The starting design was a 75-residue helical minibinder set against a glutaredoxin from Undibacterium. All structures and binding outcomes described here were computed, and none has been measured.

Target sequence, possibly one domain of the protein: MRNLLVLLLIVGAAWYWKKGYGKNDISFDKTGSPTVVLFTAPQCGEHCQISVRFLRERGVPFEEKQVVLEDDNDSNTKLWKKYSSGQLPVTLIGNEKIMGNSKWDMIAALGQNFGDQYFTQAERTYFKKHFQADGKPKVALYGTDWCPSCAQLRTDFKDSQIDFVDIDVEKSGEFNQMTRVMEIPGYPATWFGYTRVHGTSIGDVKRAMSP

Starting binder: MKMTIDKLLDRLYQQVVELGTLEEAIEARRLIKKMKKEIENGDFDIEKYKKKFAKFNPSYSSYFEALEILLKEAA

The two are predicted to dock like this:
């Protein structure tokens, strides 16, 4: 009993040290809750304003930090350079760094840190299907009956014993809304939980499942 | 359930209306009308139109994968 407790404490301390050493908290408040920081500059123009509007329209609390380009002594510029290679905008959410203004990268980071709190109601309806009853992420395939690449991917999922939800965009009566909300220009379109899979192969899906 | 060439091309147009610009939607309508006529006449170059739609969005190529199969089945 006492030797097992000492071993558990040593293992726990090692795990805590390894976790702390391997990860630096990026954007958190003093209570340990994730925060949102958005780096912008006037020179970024509309490219940055897309991210500003995305956060504001969803009611995401965030701090906008304006970078002063060509002033290496500016504190916002120093912080920005710590997390980026010169891109704008850059958004920090908890331990996530989002380069540029990608909706799906922002959605994934918001989902991972806050759940669906900052999603639109339409987004919540679709993203709910991307999870098991216990809250674990699930593969979601958006496709059609006539899509050859969808048929192949369904076969590949079955052969790999990957559980997935199969969403036929034409059978729901919601084609236009689903297309617009989930921004699906073609098929298959795949998510793992909150993460949009870039690409259409089983390999692309597997990489998203094992970041 | 069974997809036809006309229904597939109408769906491609709807896709561009939902996600494309107004200019792209106008051009897509023109291109699809030409595609339907060229398919009917047997004078259809699928690669020409695949490239034109890929300029709007590379993912529209998924419609051309299905179109190619439907054309082969109709032969």
């Amino acid at each position: 009993m006492r030797n097992l407790l000492v071993l558990l404490l040593i293992v726990g301390a090692a795990w805590y040290w390894k976790k702390g050493y391997g990860k630096n908290d990026i954007s958190f408040d003093k209570t340990g809750s994730p925060t949102v920081v958005l780096f912008t500059a006037p020179q970024c123009g509309e490219h940055c304003q897309i991210s500003v509007r995305f956060l504001r329209e969803r009611g995401v609390p965030f701090e906008e930090k304006q970078v002063v380009l060509e002033d290496d002594n500016d504190s916002n510029t120093k912080l920005w350079k710590k997390y980026s290679s010169g891109q704008l905008p850059v958004t920090l959410i908890g331990n996530e760094k989002i380069m540029g203004n990608s909706k799906w990268d922002m959605i994934a980071a918001l989902g991972q840190n806050f759940g669906d709190q900052y999603f639109t109601q339409a987004e919540r309806t679709y993203f709910k299907k991307h999870f098991q009853a216990d809250g674990k992420p699930k593969v979601a395939l958006y496709g059609t009956d006539w899509c050859p690449s969808c048929a192949q991917l369904r076969t590949d999922f079955k052969d790999s014993q990957i559980d997935f939800v199969d969403i036929d965009v034409e059978k729901s009566g919601e084609f236009n809304q689903m297309t617009r909300v989930m921004e699906i220009p073609g098929y298959p379109a795949t998510w793992f939980g909150y993460t949009r899979v870039h690409g259409t192969s089983i390999g692309d899906v597997k990489r998203a499942m094992s970041p | 359930m069974k997809m036809t060439i006309d229904k597939l091309l109408d769906r491609l147009y709807q896709q561009v209306v939902e996600l494309g610009t107004l200019e792209e939607a106008i051009e897509a309508r023109r291109l699809i009308k030409k595609m339907k006529k060229e398919i009917e006449n047997g004078d259809f170059d699928i690669e020409k139109y695949k490239k034109k739609f890929a300029k709007f969005n590379p993912s529209y190529s998924s419609y051309f994968e299905a179109l190619e199969i439907l054309l082969k089945e109709a032969a």

The binder met the target mainly through helices 1 and 4. On helix 1, R11 and E18 formed salt bridges with the target's E170 and R180, while Q15 and L19 lay along its I184–P185 loop. The target's P185 also touched binder residues N57, S59 and Y60. Further along helix 4, S62, Y63, E65, A66 and I69 covered the target's Y187, W146, P148 and S149. Each swap was made in the binder, on the best design so far, called the incumbent.

## Design 1: S59G

S59, near the start of helix 4, rested against the target's P185. With glycine there, the model judged the binder far more likely to bind. G59 only grazed P185 and G186, so the gain probably came from removing something: a hydroxyl awkwardly placed against proline, or a side chain that hindered close approach. S59G became the incumbent.

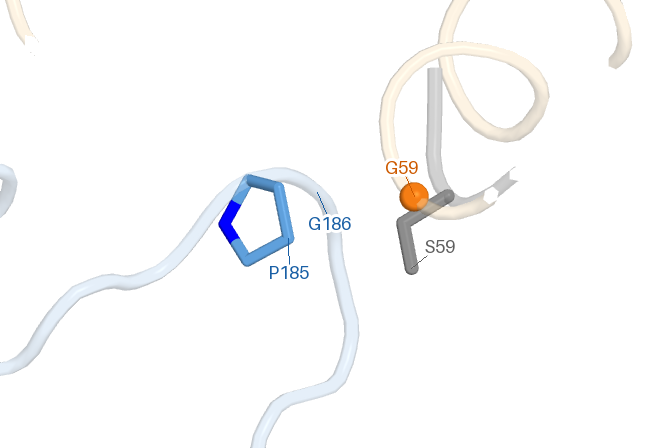
S59G beside the target's P185 and G186, with the old side chain gray, the new one orange and target residues blue. Each close-up shows one of several predicted models, with close polar atoms joined by dashes; the text counts only contacts that most of the models share.

## Design 2: L8W

L8, on helix 1, leaned on the target's W146. Tryptophan in its place left the design far less likely to bind, by the model. The complex could not be placed reliably, so the new contacts were unknown. The large indole may not have fitted the space that leucine filled, and L8 stayed.

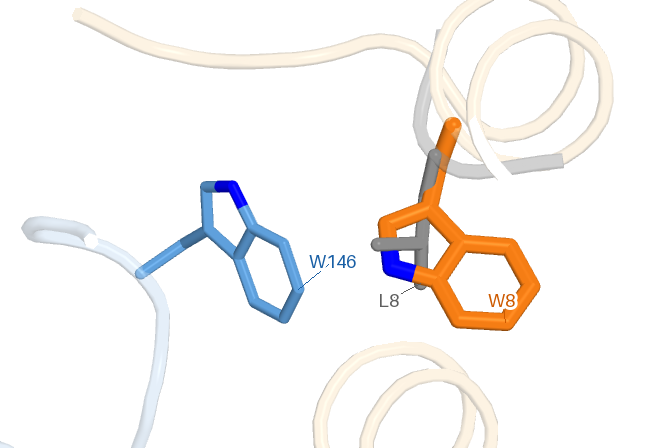
L8W shown with the target's W146.

## Design 3: M3R

M3, in the binder's opening loop, also touched the target's W146. Predicted binding became far less likely with arginine. R3 found no lasting partner, and binder residues E18 and L19 lost their hold on the target's T179, with L19 also leaving I184. Arginine can stack on tryptophan, but here a nonpolar side chain seemed the better neighbor. The swap was dropped.

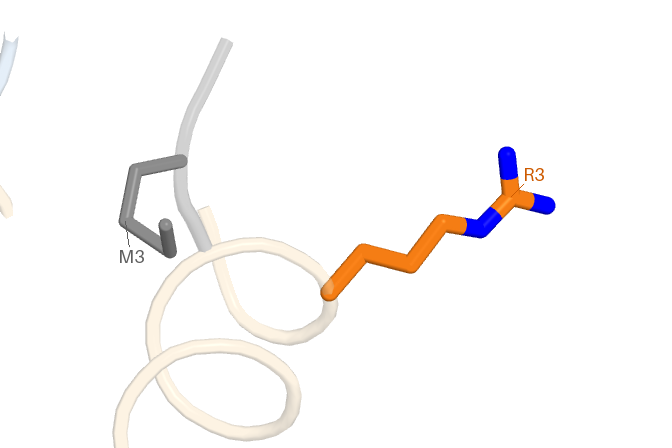
M3R with the old binder laid onto the new pose, and no target residue near enough to draw.

## Design 4: A66G

The methyl group of A66, on helix 4, sat against the target's W146. The glycine design was less likely to bind, according to the model. G66 merely brushed W146 and P148, and the binder's Q15 traded its hydrogen bond to Y187 for one to T179. Losing the methyl probably cost both a snug contact and some helix stability, so alanine was kept.

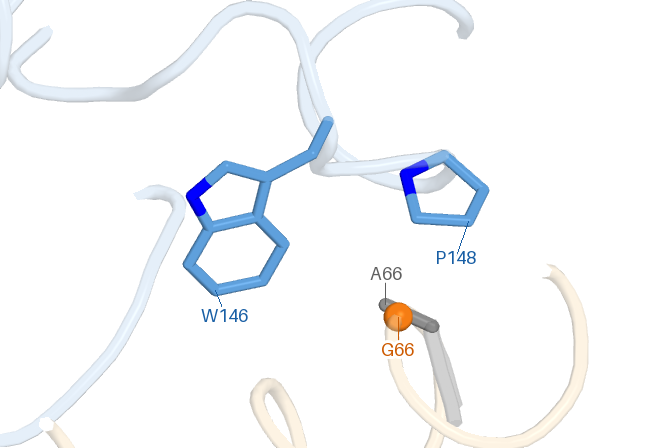
A66G with the target's W146 and P148.

## Design 5: L19Y

L19, on helix 1, nestled among the target's T179, E183, I184 and P185. The model rated the tyrosine design far less likely to bind. Y19 did hydrogen-bond to the backbone of T179 and I184, but the binder's E18 lost contact with N176 and T179, and Q15 lost its bond to Y187. The longer ring may have made its own bonds by displacing its neighbors. The incumbent stood.

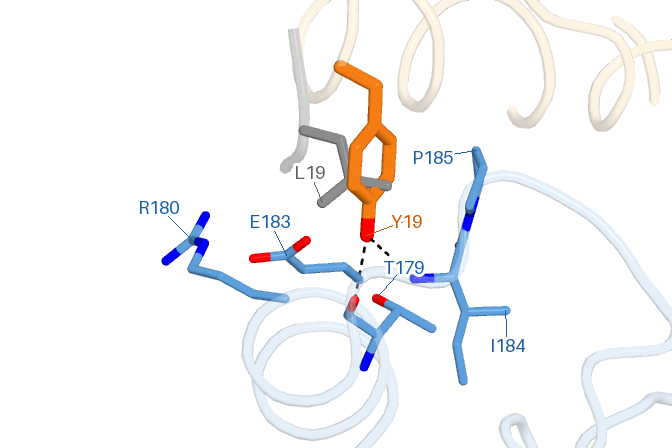
L19Y among the target's T179, R180, E183, I184 and P185.

## Design 6: N57Y

N57, in the loop before helix 4, touched the target's P185. With tyrosine, binding was far less likely in the model, and the swap was discarded. Y57 still touched P185, so the contacts did not explain the drop. Asparagine often caps the start of a helix, and that role may have been lost.

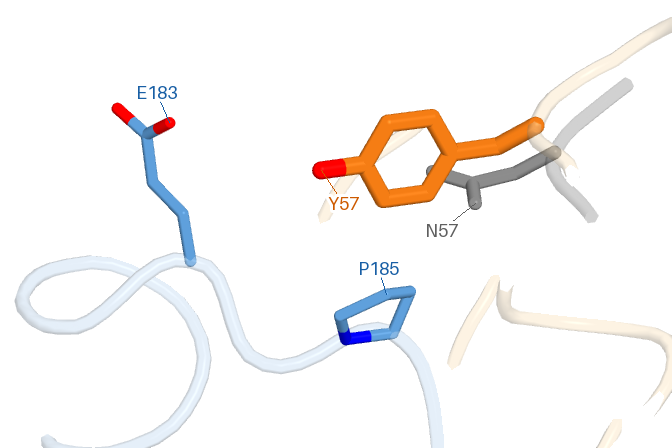
N57Y near the target's E183 and P185.

## Design 7: Y60A

Y60, on helix 4, lay against the target's P185. Cutting it back to alanine lowered the modelled likelihood of binding. A60 scarcely reached the proline, the binder's N57 lost touch with it, and Q15 rearranged its hydrogen bonds. Aromatic rings pair well with proline, and this one probably helped organize the surrounding contacts. Y60 was retained.

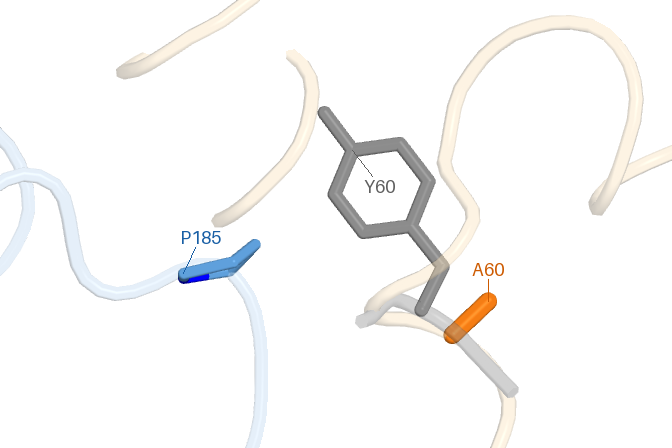
Y60A beside the target's P185.

## Design 8: G59V

The incumbent's G59 made only glancing contact with the target's P185 and G186. Valine made the binder far less likely to bind, by the model. V59 touched P185 and Y187 and formed a backbone hydrogen bond with P185, but the binder's Q15 came away from I184 and P185, and R11 gained a salt bridge with D145. A branched side chain here appeared to force a different seating. Glycine stayed.

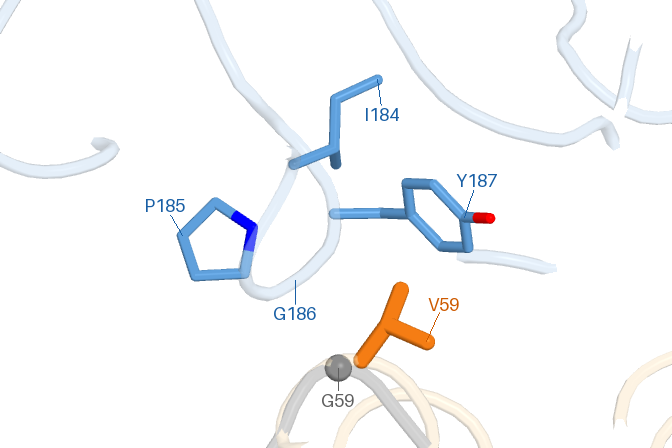
G59V with the target's I184, P185, G186 and Y187, the old binder laid onto the new pose.

## Design 9: G59P

Proline was next tried in place of G59, which skimmed the target's P185 and G186. This design came out far less likely to bind in the model and was set aside. Its pose was too uncertain to read contacts from. Proline is often tolerated early in a helix, but its rigid ring may have crowded the target's loop.

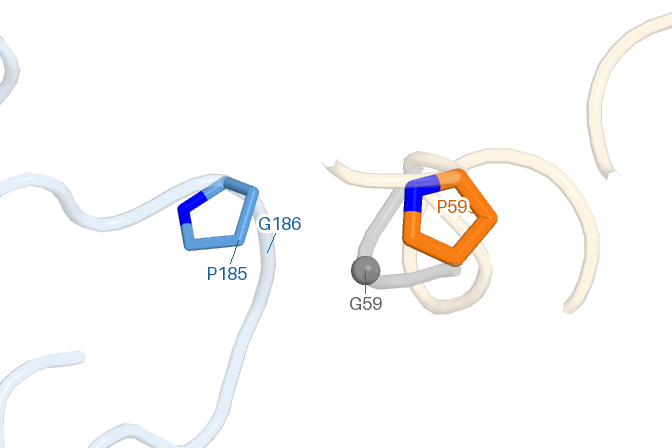
G59P with the target's P185 and G186, the variant laid onto the earlier design's pose.

## Design 10: Q15V

Q15, on helix 1, touched the target's P185 and hydrogen-bonded to Y187 and the backbone of I184. The model found the valine design more likely to bind. V15 gave up those bonds and settled against F175, T179 and P185, while the binder's Y63 gained a hydrogen bond to Y187. This largely nonpolar patch probably suited a hydrocarbon better than an amide that had to shed water. The incumbent now carried S59G/Q15V.

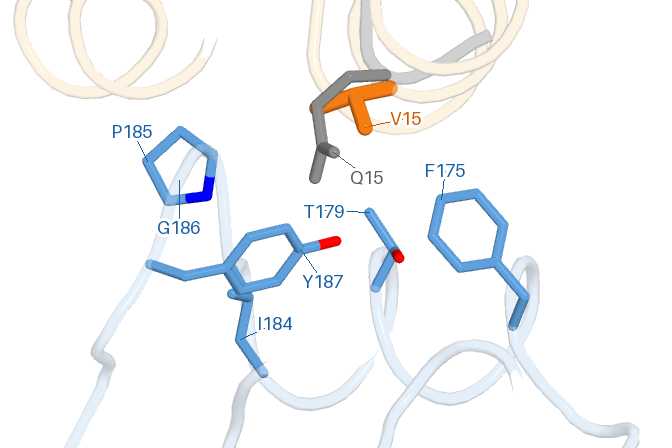
Q15V amid the target's F175, T179, I184, P185, G186 and Y187.

## Design 11: L19Y

L19Y was tried on the new incumbent, where leucine still touched the target's T179, E183, I184 and P185. Once again the model made binding far less likely. Y19 formed the same backbone hydrogen bonds as before, while the binder's V15 lost F175 and T179, and E18 lost N176. The repeat strengthened the inference that tyrosine pushed this part of helix 1 out of place. Leucine remained.

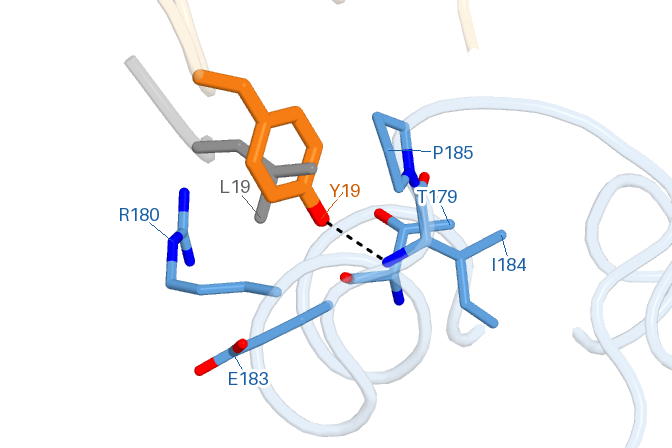
L19Y in the design carrying V15, with the target's T179, R180, E183, I184 and P185.

## Design 12: V15M

V15 sat against the target's F175, T179 and P185. With methionine, the design was about as likely to bind as the incumbent, by the model. M15 kept those partners and reached I184, but the binder's E18 and L19 slipped off T179. Nonpolar character seemed to matter more here than exact shape, and with no gain, valine was kept.

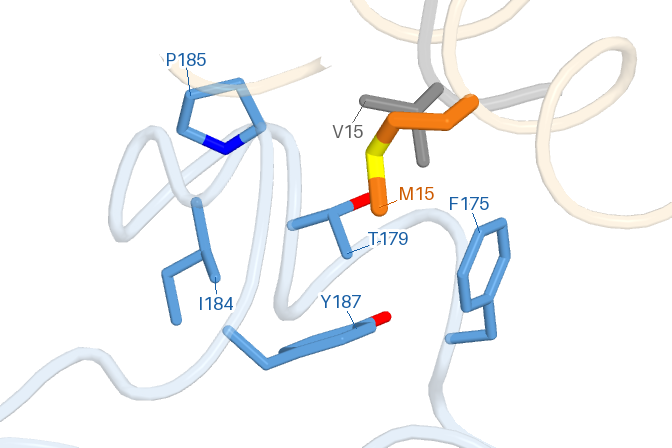
V15M with the target's F175, T179, I184, P185 and Y187.

## Design 13: G59W

G59, still just within reach of the target's P185 and G186, was swapped for tryptophan. The computed likelihood of binding fell. W59 lay against P185 and G186 and extended to T200, while the binder's S62 lost contact with G186. The fall was milder than those with valine or proline on the earlier incumbent, so size alone was no explanation. The indole may have swung outward and recovered part of the cost of crowding. G59 was retained.

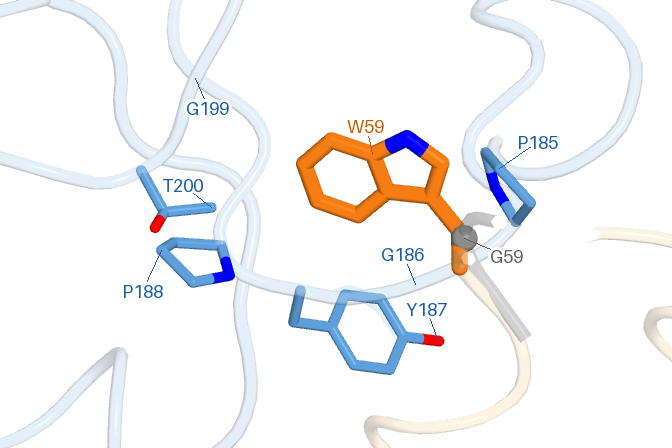
G59W with the target's P185, G186, Y187, P188, G199 and T200.

## Design 14: M1K

M1, at the binder's N-terminus, touched the target's D145. Lysine left the design neither more nor less likely to bind in the model. K1 only brushed D145 and W146, forming no salt bridge. A chain end is probably too mobile to benefit much from a nearby opposite charge, and the incumbent was unchanged.

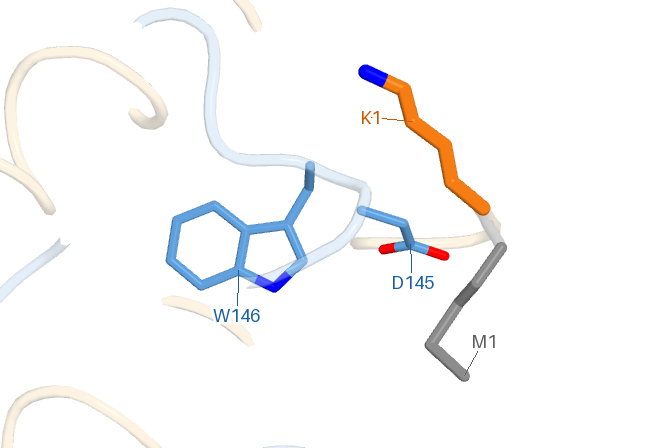
M1K near the target's D145 and W146.

## Design 15: E18I

E18, on helix 1, touched the target's N176 and T179 and formed a salt bridge with R180. By the model, the isoleucine design was more likely to bind. I18 lay against all the same residues, and the binder's Q14 gained a hydrogen bond to N176. An exposed salt bridge is often worth little in water, and covering the carbon-rich parts of this target helix probably offered more. The swap was adopted.

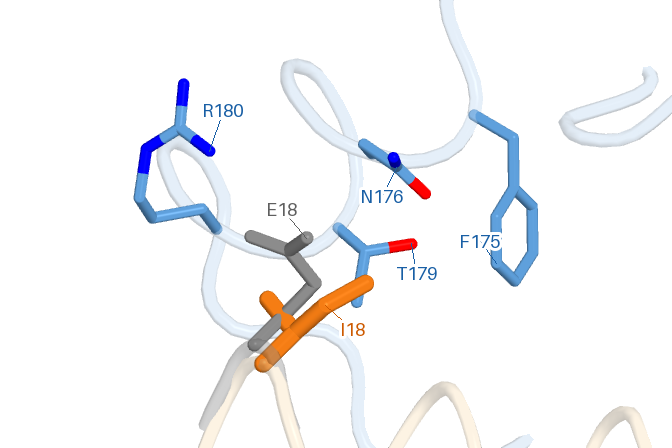
E18I with the target's F175, N176, T179 and R180.

## What the target favors

The best design overall carried S59G/Q15V/E18I. The model placed its interface with confidence and rated it far more likely to bind than the starting design.

Final binder: MKMTIDKLLDRLYQVVVILGTLEEAIEARRLIKKMKKEIENGDFDIEKYKKKFAKFNPGYSSYFEALEILLKEAA

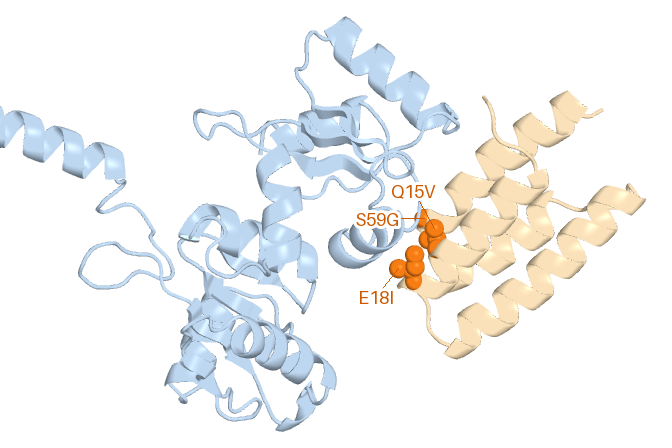
The whole final complex, with the target pale blue, the binder pale orange and the side chains that differ from the start as orange spheres.

The predictions favored a nonpolar face on binder helix 1, set against the target from F175 to P185: valine or methionine at 15, isoleucine at 18 and leucine at 19. Around the target's P185 they favored glycine at binder position 59, flanked by N57 and the aromatic Y60. The target's W146 was best served by the binder's original nonpolar M3, L8 and A66.

Other binder residues supported the modelled interface but were never swapped. R11 paired with the target's E170, Q14 bonded to N176, S62 and Y63 to Y187, and E65 to S149, while Y63 also touched W146 and I69 touched P148.

The predictions argued against large aromatics at binder positions 8, 19 and 57, arginine at 3, every side chain tried at 59, and trimming Y60 or A66. Extra hydrogen bonds did not compensate when neighboring contacts were disturbed, and giving up polar bonds for a close nonpolar fit improved predicted binding at both 15 and 18.